# Tuning a nanobody against a MIP18 family-like protein

The target is a MIP18 family-like domain-containing protein from Bacteroidota.

Target sequence: MIVSLTDPYSAEKIKAQQALFKVIDPELFVNVVDLGLIYNVAFDKDDLIEVTMTLSTPHCPMGEAITNGVHNALEAVFPDRKVVIDLVFDPPWGYDMLTPEGKEQLGV

Starting nanobody, numbered sequentially along the chain: EVQLVESGGGLVQPGRSLTLSCAASGFTVSDNFMGWYRQAPGKQRELVAAIVDGFTAYADSVKGRFTISRDNAKNSIYLQMNSLRPEDTALYYCAAIRIEIRKNYWGQGTQVTVSS

The predicted pose of the binder on its target:
Amino acid sequence: MIVSLTDPYSAEKIKAQQALFKVIDPELFVNVVDLGLIYNVAFDKDDLIEVTMTLSTPHCPMGEAITNGVHNALEAVFPDRKVVIDLVFDPPWGYDMLTPEGKEQLGV
Amino acid sequence: EVQLVESGGGLVQPGRSLTLSCAASGFTVSDNFMGWYRQAPGKQRELVAAIVDGFTAYADSVKGRFTISRDNAKNSIYLQMNSLRPEDTALYYCAAIRIEIRKNYWGQGTQVTVSS
């Protein structure tokens, strides 16, 4: 997830990223931001946060724990907005989506 | 400065129960991701159970038998292991992620052996 400083919602997107660092994939032992699982967080509609995200596999056994963690982390810091998660598997997730910190933690 | 100290491992018979403890120092367990992982000989380390905020997660192989819990006053986490089986034999590790600095930590492990 990359936040442009010229984005009209840059402050909200930075706050969202900080909250999402708390959401851990327990099988990989890395947060969802450093895994590159968060493709976009949109604030364009005033009453919503629209999260586009993926999982490391389509049948991730921890998928509900991860998506619920994302929902709850954002709801806690933006109580006036409804969080909607769009779980996508295209593009498929791969190790090229990890941040440098995520690659260090996974040893790749 | 950061330490995770596991205790409570031992030799037990199949069907019995055991409680593992992990005392943390240098950070607060309630603010961070905490988990139990295990490694059997010749196998990769695997998730057993995890706790963060109001969420718990369990490996399928231990659901209904194992319970993770947290005691914020003692800065500790626990693993209650019921109905133990020989395949639960492993070195059990306490693990943490300090979310704000994005660093992870492992204890040295406590051995659990389930055998007749």

All structures and binding effects here are computed predictions, and experiments might show something different.

## Trial 1: Ala59Phe + Asn104Phe

Applied to this binder, Ala59Phe + Asn104Phe is predicted to be highly detrimental to binding. In the starting design, Ala59 in CDR2 grazes the target's Met62, while Asn104 in CDR3 rests against the target's Phe29. With two large rings added, no reliable binding pose emerges. Crowding is plausible, but either mutation could be responsible. The starting design remains the incumbent, the best so far.

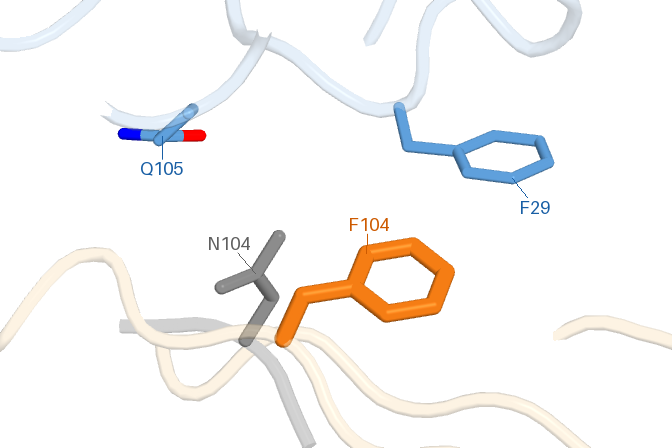
Asn104Phe beside target Phe29 and Gln105, with the old side chain in gray, the new one in orange and target residues in blue. The close-ups each come from a single predicted structure, whose polar contacts are dashed; the description keeps to bonds found in a majority of the models.

## Trial 2: Asn104Trp

The model suggests that Asn104Trp leaves affinity far lower than before. An indole might seem a natural partner for the target's Phe29, yet this mutation alone leaves the nanobody without a convincing pose. The space beside that ring probably suits a compact, polar amide better than a bulky aromatic. The incumbent stays.

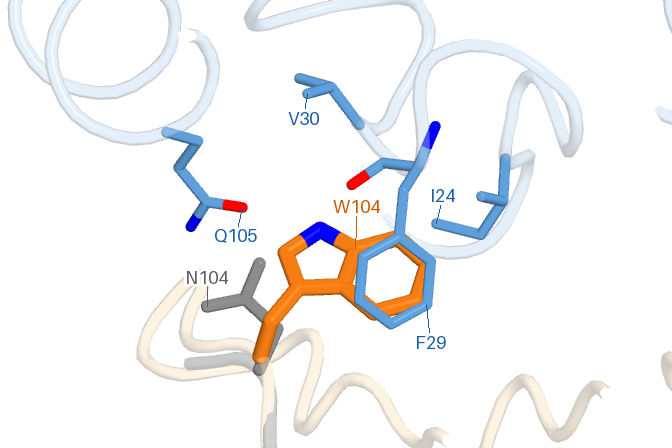
Asn104Trp laid onto the earlier pose, near target Ile24, Phe29, Val30 and Gln105.

## Trial 3: Phe55Glu + Ala57Ile

With Phe55Glu + Ala57Ile, predicted affinity rises. Both mutations lie in CDR2. Ala57 only brushes the target's Pro26 and Met62, whereas the longer isoleucine settles against Pro26. Position 55 makes no lasting contact as either residue. Added hydrophobic packing at 57 is the likelier explanation, though the pair is not separated. Both mutations enter the new incumbent.

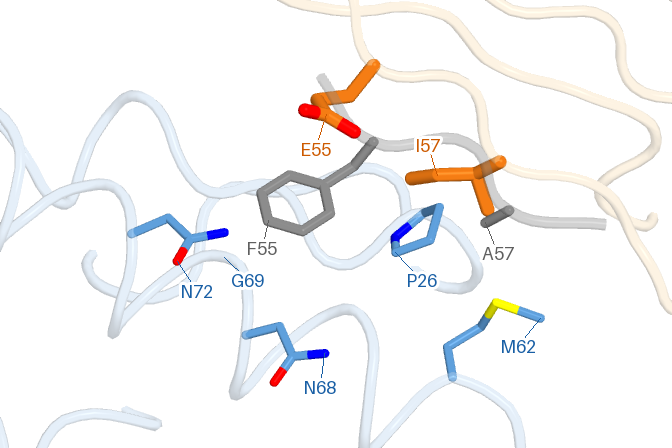
Ala57Ile and Phe55Glu, with target Pro26, Met62, Asn68, Gly69 and Asn72.

## Trial 4: Phe33Leu + Ala96Ile + Asn104His

Applied to the incumbent, Phe33Leu + Ala96Ile + Asn104His is predicted to harm binding severely. Phe33 in CDR1 spans the target's Ile24, Pro26 and Phe29. In CDR3, Ala96 skims target Phe29, and Asn104 lies against that ring and target Gln105. The variant alters three neighbors of Phe29 at once and has no dependable pose, so blame cannot be divided. All three are dropped.

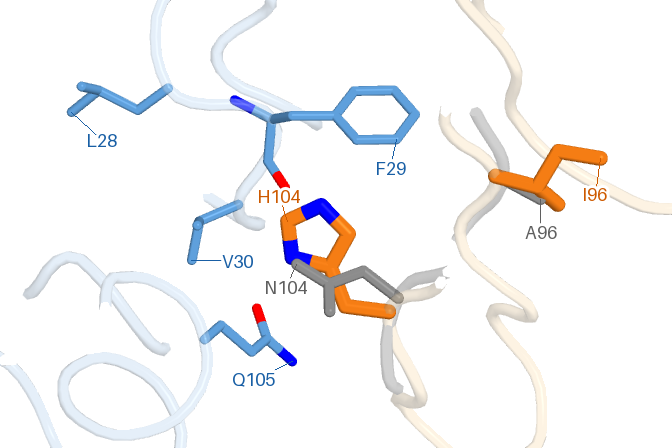
Asn104His and Ala96Ile, with target Leu28, Phe29, Val30 and Gln105.

## Trial 5: Ile97Met

The model suggests that Ile97Met lowers affinity. Ile97 in CDR3 sits against the target's Ile24 and Phe29. Methionine keeps both partners and also reaches target Gln105, but the binder's Ile57 loses its contact with target Pro26. A longer, flexible chain may seat the nanobody less snugly than branched isoleucine does. The incumbent keeps Ile97.

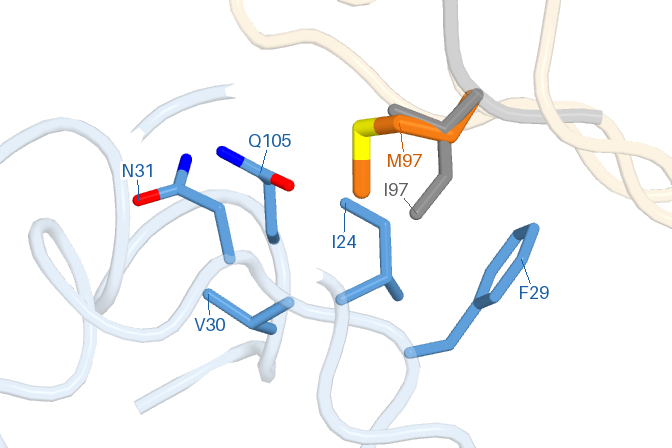
Ile97Met, with target Ile24, Phe29 and Gln105 among its neighbors.

## Trial 6: Ile99Phe

With Ile99Phe, modelled affinity rises. Isoleucine at this CDR3 position meets the target's Lys22, and phenylalanine covers target Ile24 as well. Elsewhere, the binder's Asn104 gains hydrogen bonds to the target's Gln105 and Phe29 backbone, while binder Arg102 gives up its packing and salt bridge with target Glu101. The broad ring probably suits the nonpolar surface offered by the isoleucine and the lysine's carbon chain. Phe99 joins the incumbent.

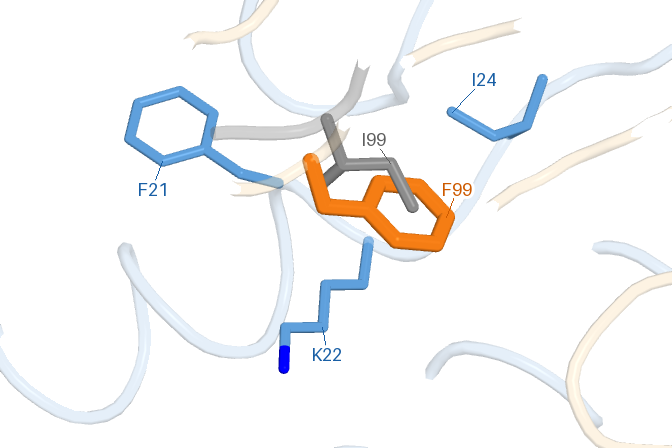
Ile99Phe beside target Phe21, Lys22 and Ile24.

## Trial 7: Ala96Arg + Tyr105Ile

In this binder, Ala96Arg + Tyr105Ile is predicted to be strongly detrimental. Both original CDR3 residues have only glancing contact with the target's Phe29, yet the variant finds no reliable pose. Such light contacts do not explain the loss, which may reflect a change in loop shape. The incumbent is unchanged.

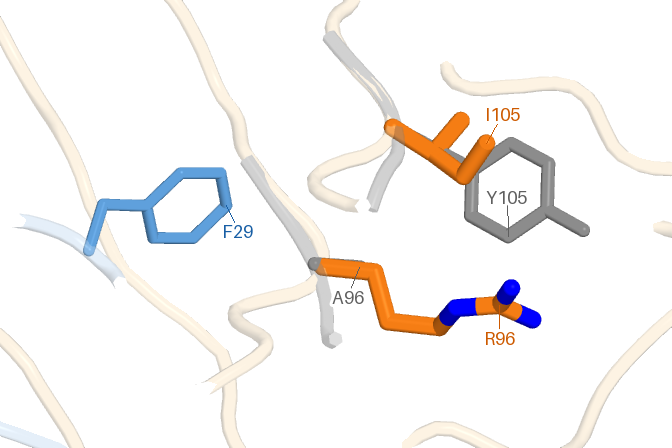
Ala96Arg and Tyr105Ile laid onto the earlier pose, with target Phe29.

## Trial 8: Phe33Tyr + Tyr105Arg

The model suggests that Phe33Tyr + Tyr105Arg leaves affinity much lower. One mutation adds a hydroxyl to the ring covering target Ile24, Pro26 and Phe29. The other puts a positive charge at a position that scarcely reaches Phe29. With no trustworthy pose to inspect, their effects cannot be told apart, and the pair is discarded.

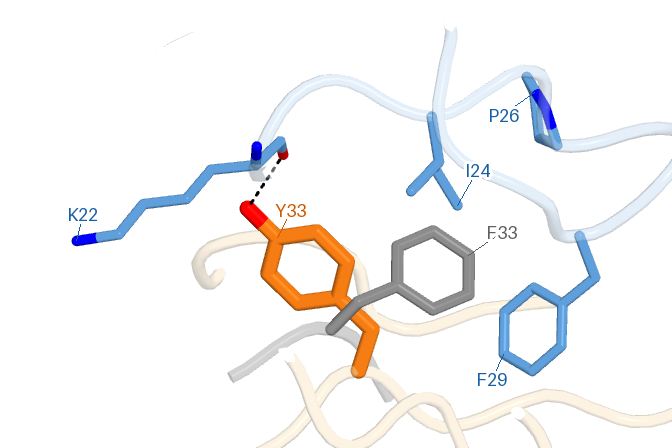
Phe33Tyr, with target Lys22, Ile24, Pro26 and Phe29.

## Trial 9: Ile57Tyr + Arg102Leu

With Ile57Tyr + Arg102Leu, predicted affinity stays about where it was. Tyr57 retains target Pro26 but exchanges target Met62 for Ala65, and the binder's framework Leu47 also loses Met62. In CDR3, Leu102 preserves arginine's contact with target Phe21 but cannot form its salt bridge to target Asp34. Either that bridge contributes little or the mutations offset each other. The incumbent stands.

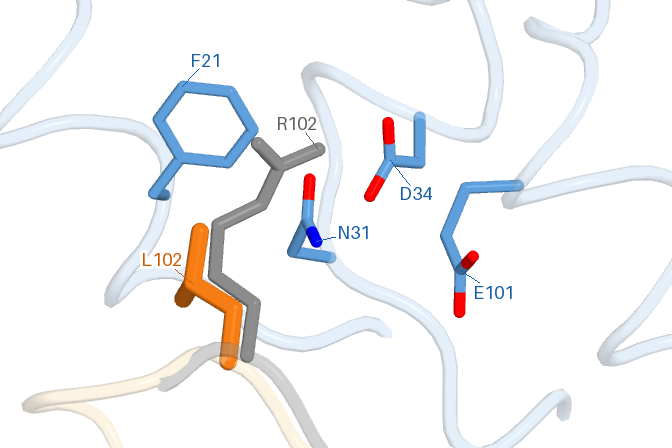
Arg102Leu, with target Phe21, Asn31, Asp34 and Glu101.

## Trial 10: Ala96Ile

Applied alone, Ala96Ile is predicted to be very damaging to binding. Isoleucine grazes the target's Phe29 just as alanine does, while binder Leu47 loses contact with target Met62. The extra bulk gains nothing and may disturb the base of CDR3. This could also have contributed to the loss in trial 4. Ala96 is retained.

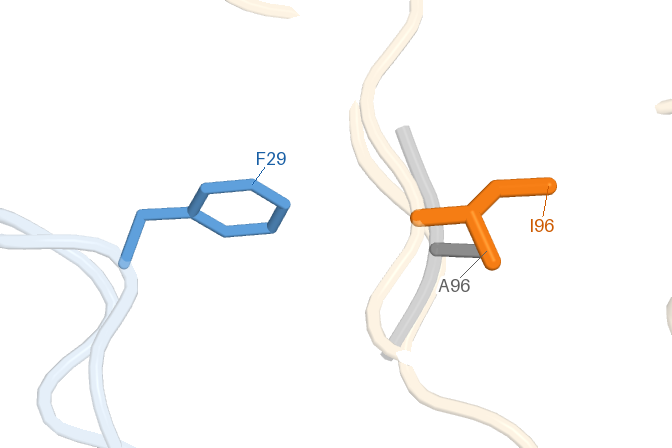
Ala96Ile beside target Phe29.

## Trial 11: Phe33Asp

The model suggests that Phe33Asp reduces affinity sharply, and it yields no credible pose. The ring that covers target Ile24, Pro26 and Phe29 gives way to a short carboxylate. This probably both removes hydrophobic packing and sets a charge against a surface that cannot compensate it for lost water. The incumbent holds.

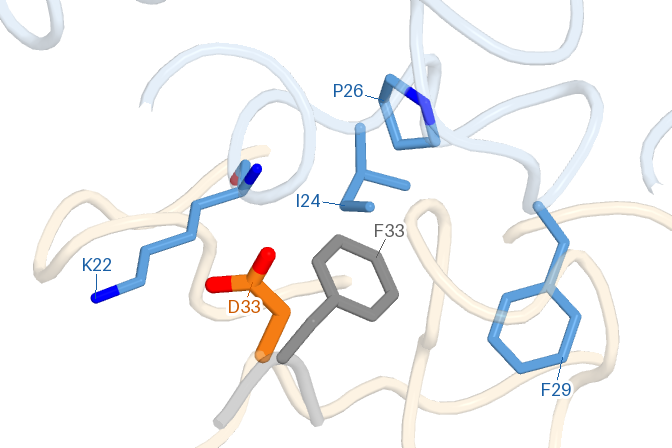
Phe33Asp laid onto the earlier pose, with target Lys22, Ile24, Pro26 and Phe29.

## Trial 12: Ile57Asp

With Ile57Asp, computed affinity falls. Isoleucine nestles against the target's Pro26 and Met62, whereas aspartate loses both and merely skims target Ala65. A short, charged side chain appears poorly matched to this nonpolar patch, which supports the packing explanation for trial 3. Ile57 stays.

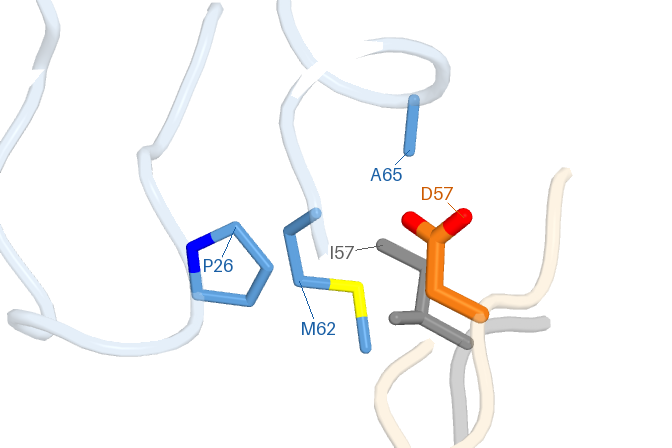
Ile57Asp, with target Pro26, Met62 and Ala65.

## Trial 13: Phe99Ile + Asn104Val

Applied to the incumbent, Phe99Ile + Asn104Val is predicted to weaken binding greatly, leaving no dependable pose. The first mutation undoes trial 6, removing the ring that covers target Lys22 and Ile24. The second removes the amide from a residue that hydrogen bonds to the target's Gln105 and Phe29 backbone. Valine is compact, so size may not be all that matters at 104, although the reversion clouds that inference. Neither is kept.

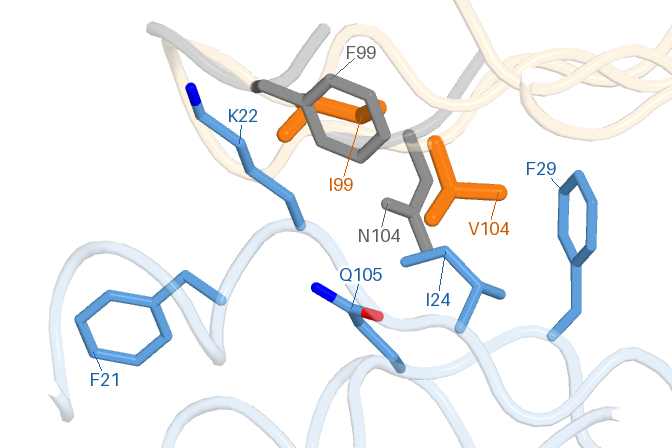
Asn104Val and Phe99Ile, with target Phe21, Lys22, Ile24, Phe29 and Gln105.

## Trial 14: Arg102Tyr + Asn104Met

The model suggests that Arg102Tyr + Asn104Met leaves affinity far below the incumbent's. Tyrosine cannot reproduce arginine's salt bridge to target Asp34, and methionine lacks the polar group that asparagine holds beside target Phe29 and Gln105. No reliable pose results. Earlier trials cast suspicion on position 104 without clearing Tyr102, and both mutations are rejected.

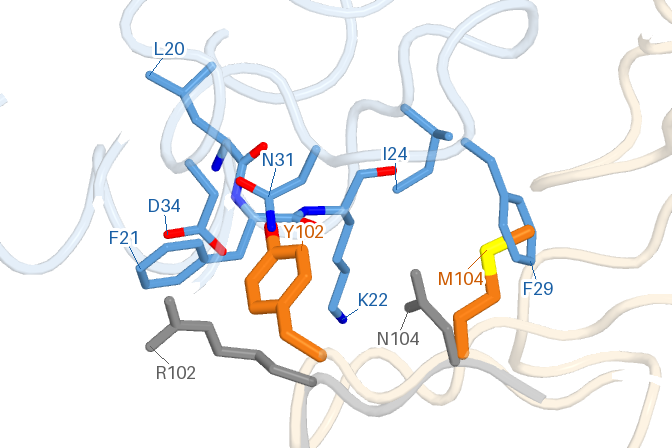
Arg102Tyr and Asn104Met laid onto the earlier pose, near target residues including Phe21, Phe29 and Asp34.

## Trial 15: Ile57Leu

With Ile57Leu, expected affinity is essentially unchanged. Leucine keeps target Pro26 and trades target Met62 for Ala65, as tyrosine does in trial 9. Position 57 therefore seems to accept several hydrophobic shapes. The binder's Asn104 also loses its hydrogen bonds at no evident net cost, hinting that its fit matters more than those bonds. The incumbent keeps Ile57.

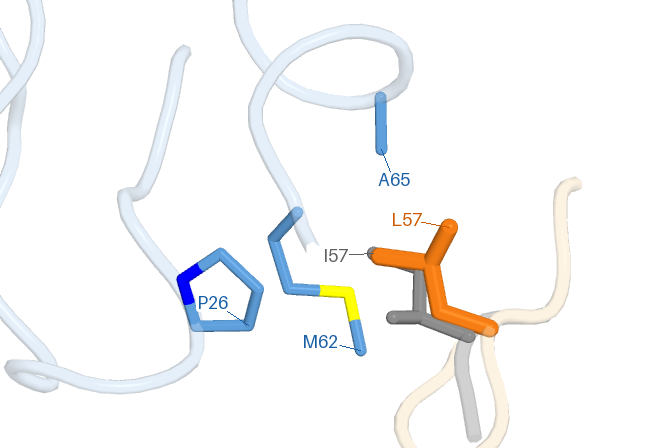
Ile57Leu, with target Pro26, Met62 and Ala65.

## Trial 16: Phe33Tyr + Val52Ser + Ile101Thr

Applied to this binder, Phe33Tyr + Val52Ser + Ile101Thr is predicted to benefit binding. Tyr33 covers target Ile24, Pro26 and Phe29 just as phenylalanine does. Positions 52 in CDR2 and 101 in CDR3 become polar, with no persistent target contact before or after, and binder Asn104 loses its hydrogen bonds. These contacts do not explain the gain or single out a mutation. Since tyrosine fits here, Tyr105Arg becomes the likelier culprit in trial 8. The triple mutant is the new incumbent.

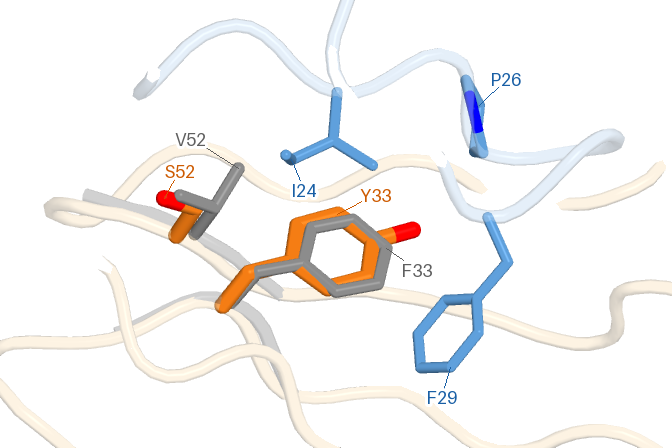
Phe33Tyr and Val52Ser, with target Ile24, Pro26 and Phe29.

## Trial 17: Phe99Tyr + Tyr105Ile

The model suggests that Phe99Tyr + Tyr105Ile leaves affinity much lower than before. Tyr99 still lies against target Lys22 and Ile24, but position 105 loses its faint contact with target Phe29, and binder Ile57 comes away from target Pro26. New salt bridges from binder Lys103 to target Glu101 and Glu104 do not make up the difference. Tyr105 may help support CDR3, though it is never mutated alone. The incumbent stays.

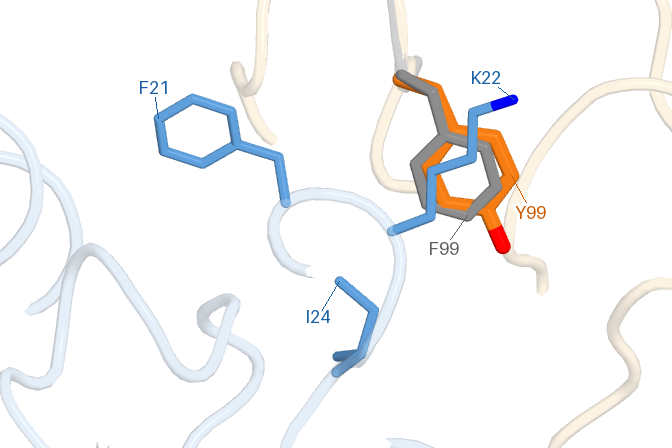
Phe99Tyr beside target Phe21, Lys22 and Ile24.

## The resulting design

The best design is the incumbent from trial 16, which is predicted to bind far better than the start and has a confidently modelled interface. It carries Phe33Tyr + Val52Ser + Phe55Glu + Ala57Ile + Ile99Phe + Ile101Thr.

Final sequence: EVQLVESGGGLVQPGRSLTLSCAASGFTVSDNYMGWYRQAPGKQRELVAAISDGETIYADSVKGRFTISRDNAKNSIYLQMNSLRPEDTALYYCAAIRFETRKNYWGQGTQVTVSS

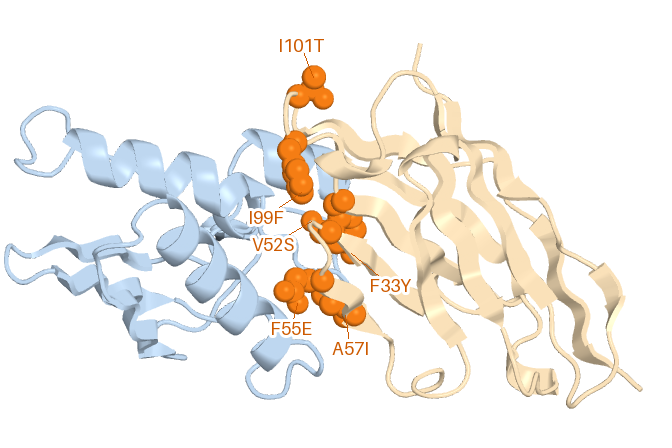
The final complex, with the target in pale blue, the binder in pale orange and side chains that differ from the start as orange spheres.

## What this target wants from a binder

The predictions favor a largely hydrophobic surface fitted around the target's loop residues Ile24, Pro26 and Phe29. The binder's Tyr33, Tyr37, Ala95, Ile97, Asn104 and Trp106 surround target Phe29. Binder Tyr37 also hydrogen bonds to the backbone of target Pro26, and binder Leu47 meets target Pro26 and Met62.

Among the binder positions tested, they favor an aromatic ring at 33, isoleucine over methionine at 97, and phenylalanine over isoleucine at 99, facing target Lys22 and Ile24. Position 57 does best with a hydrophobic side chain large enough to reach target Pro26. Binder Arg102 contacts target Phe21 and makes a backbone hydrogen bond with target Gln105, but its charge may be dispensable. Polar residues are accommodated at binder positions 52, 55 and 101, which make no steady contact.

The predictions argue against aspartate at binder positions 33 and 57, and against added bulk at Ala96. They also favor keeping the binder's Asn104 and Tyr105: every variant that replaces either is predicted to bind far worse, although only Asn104Trp is tested alone.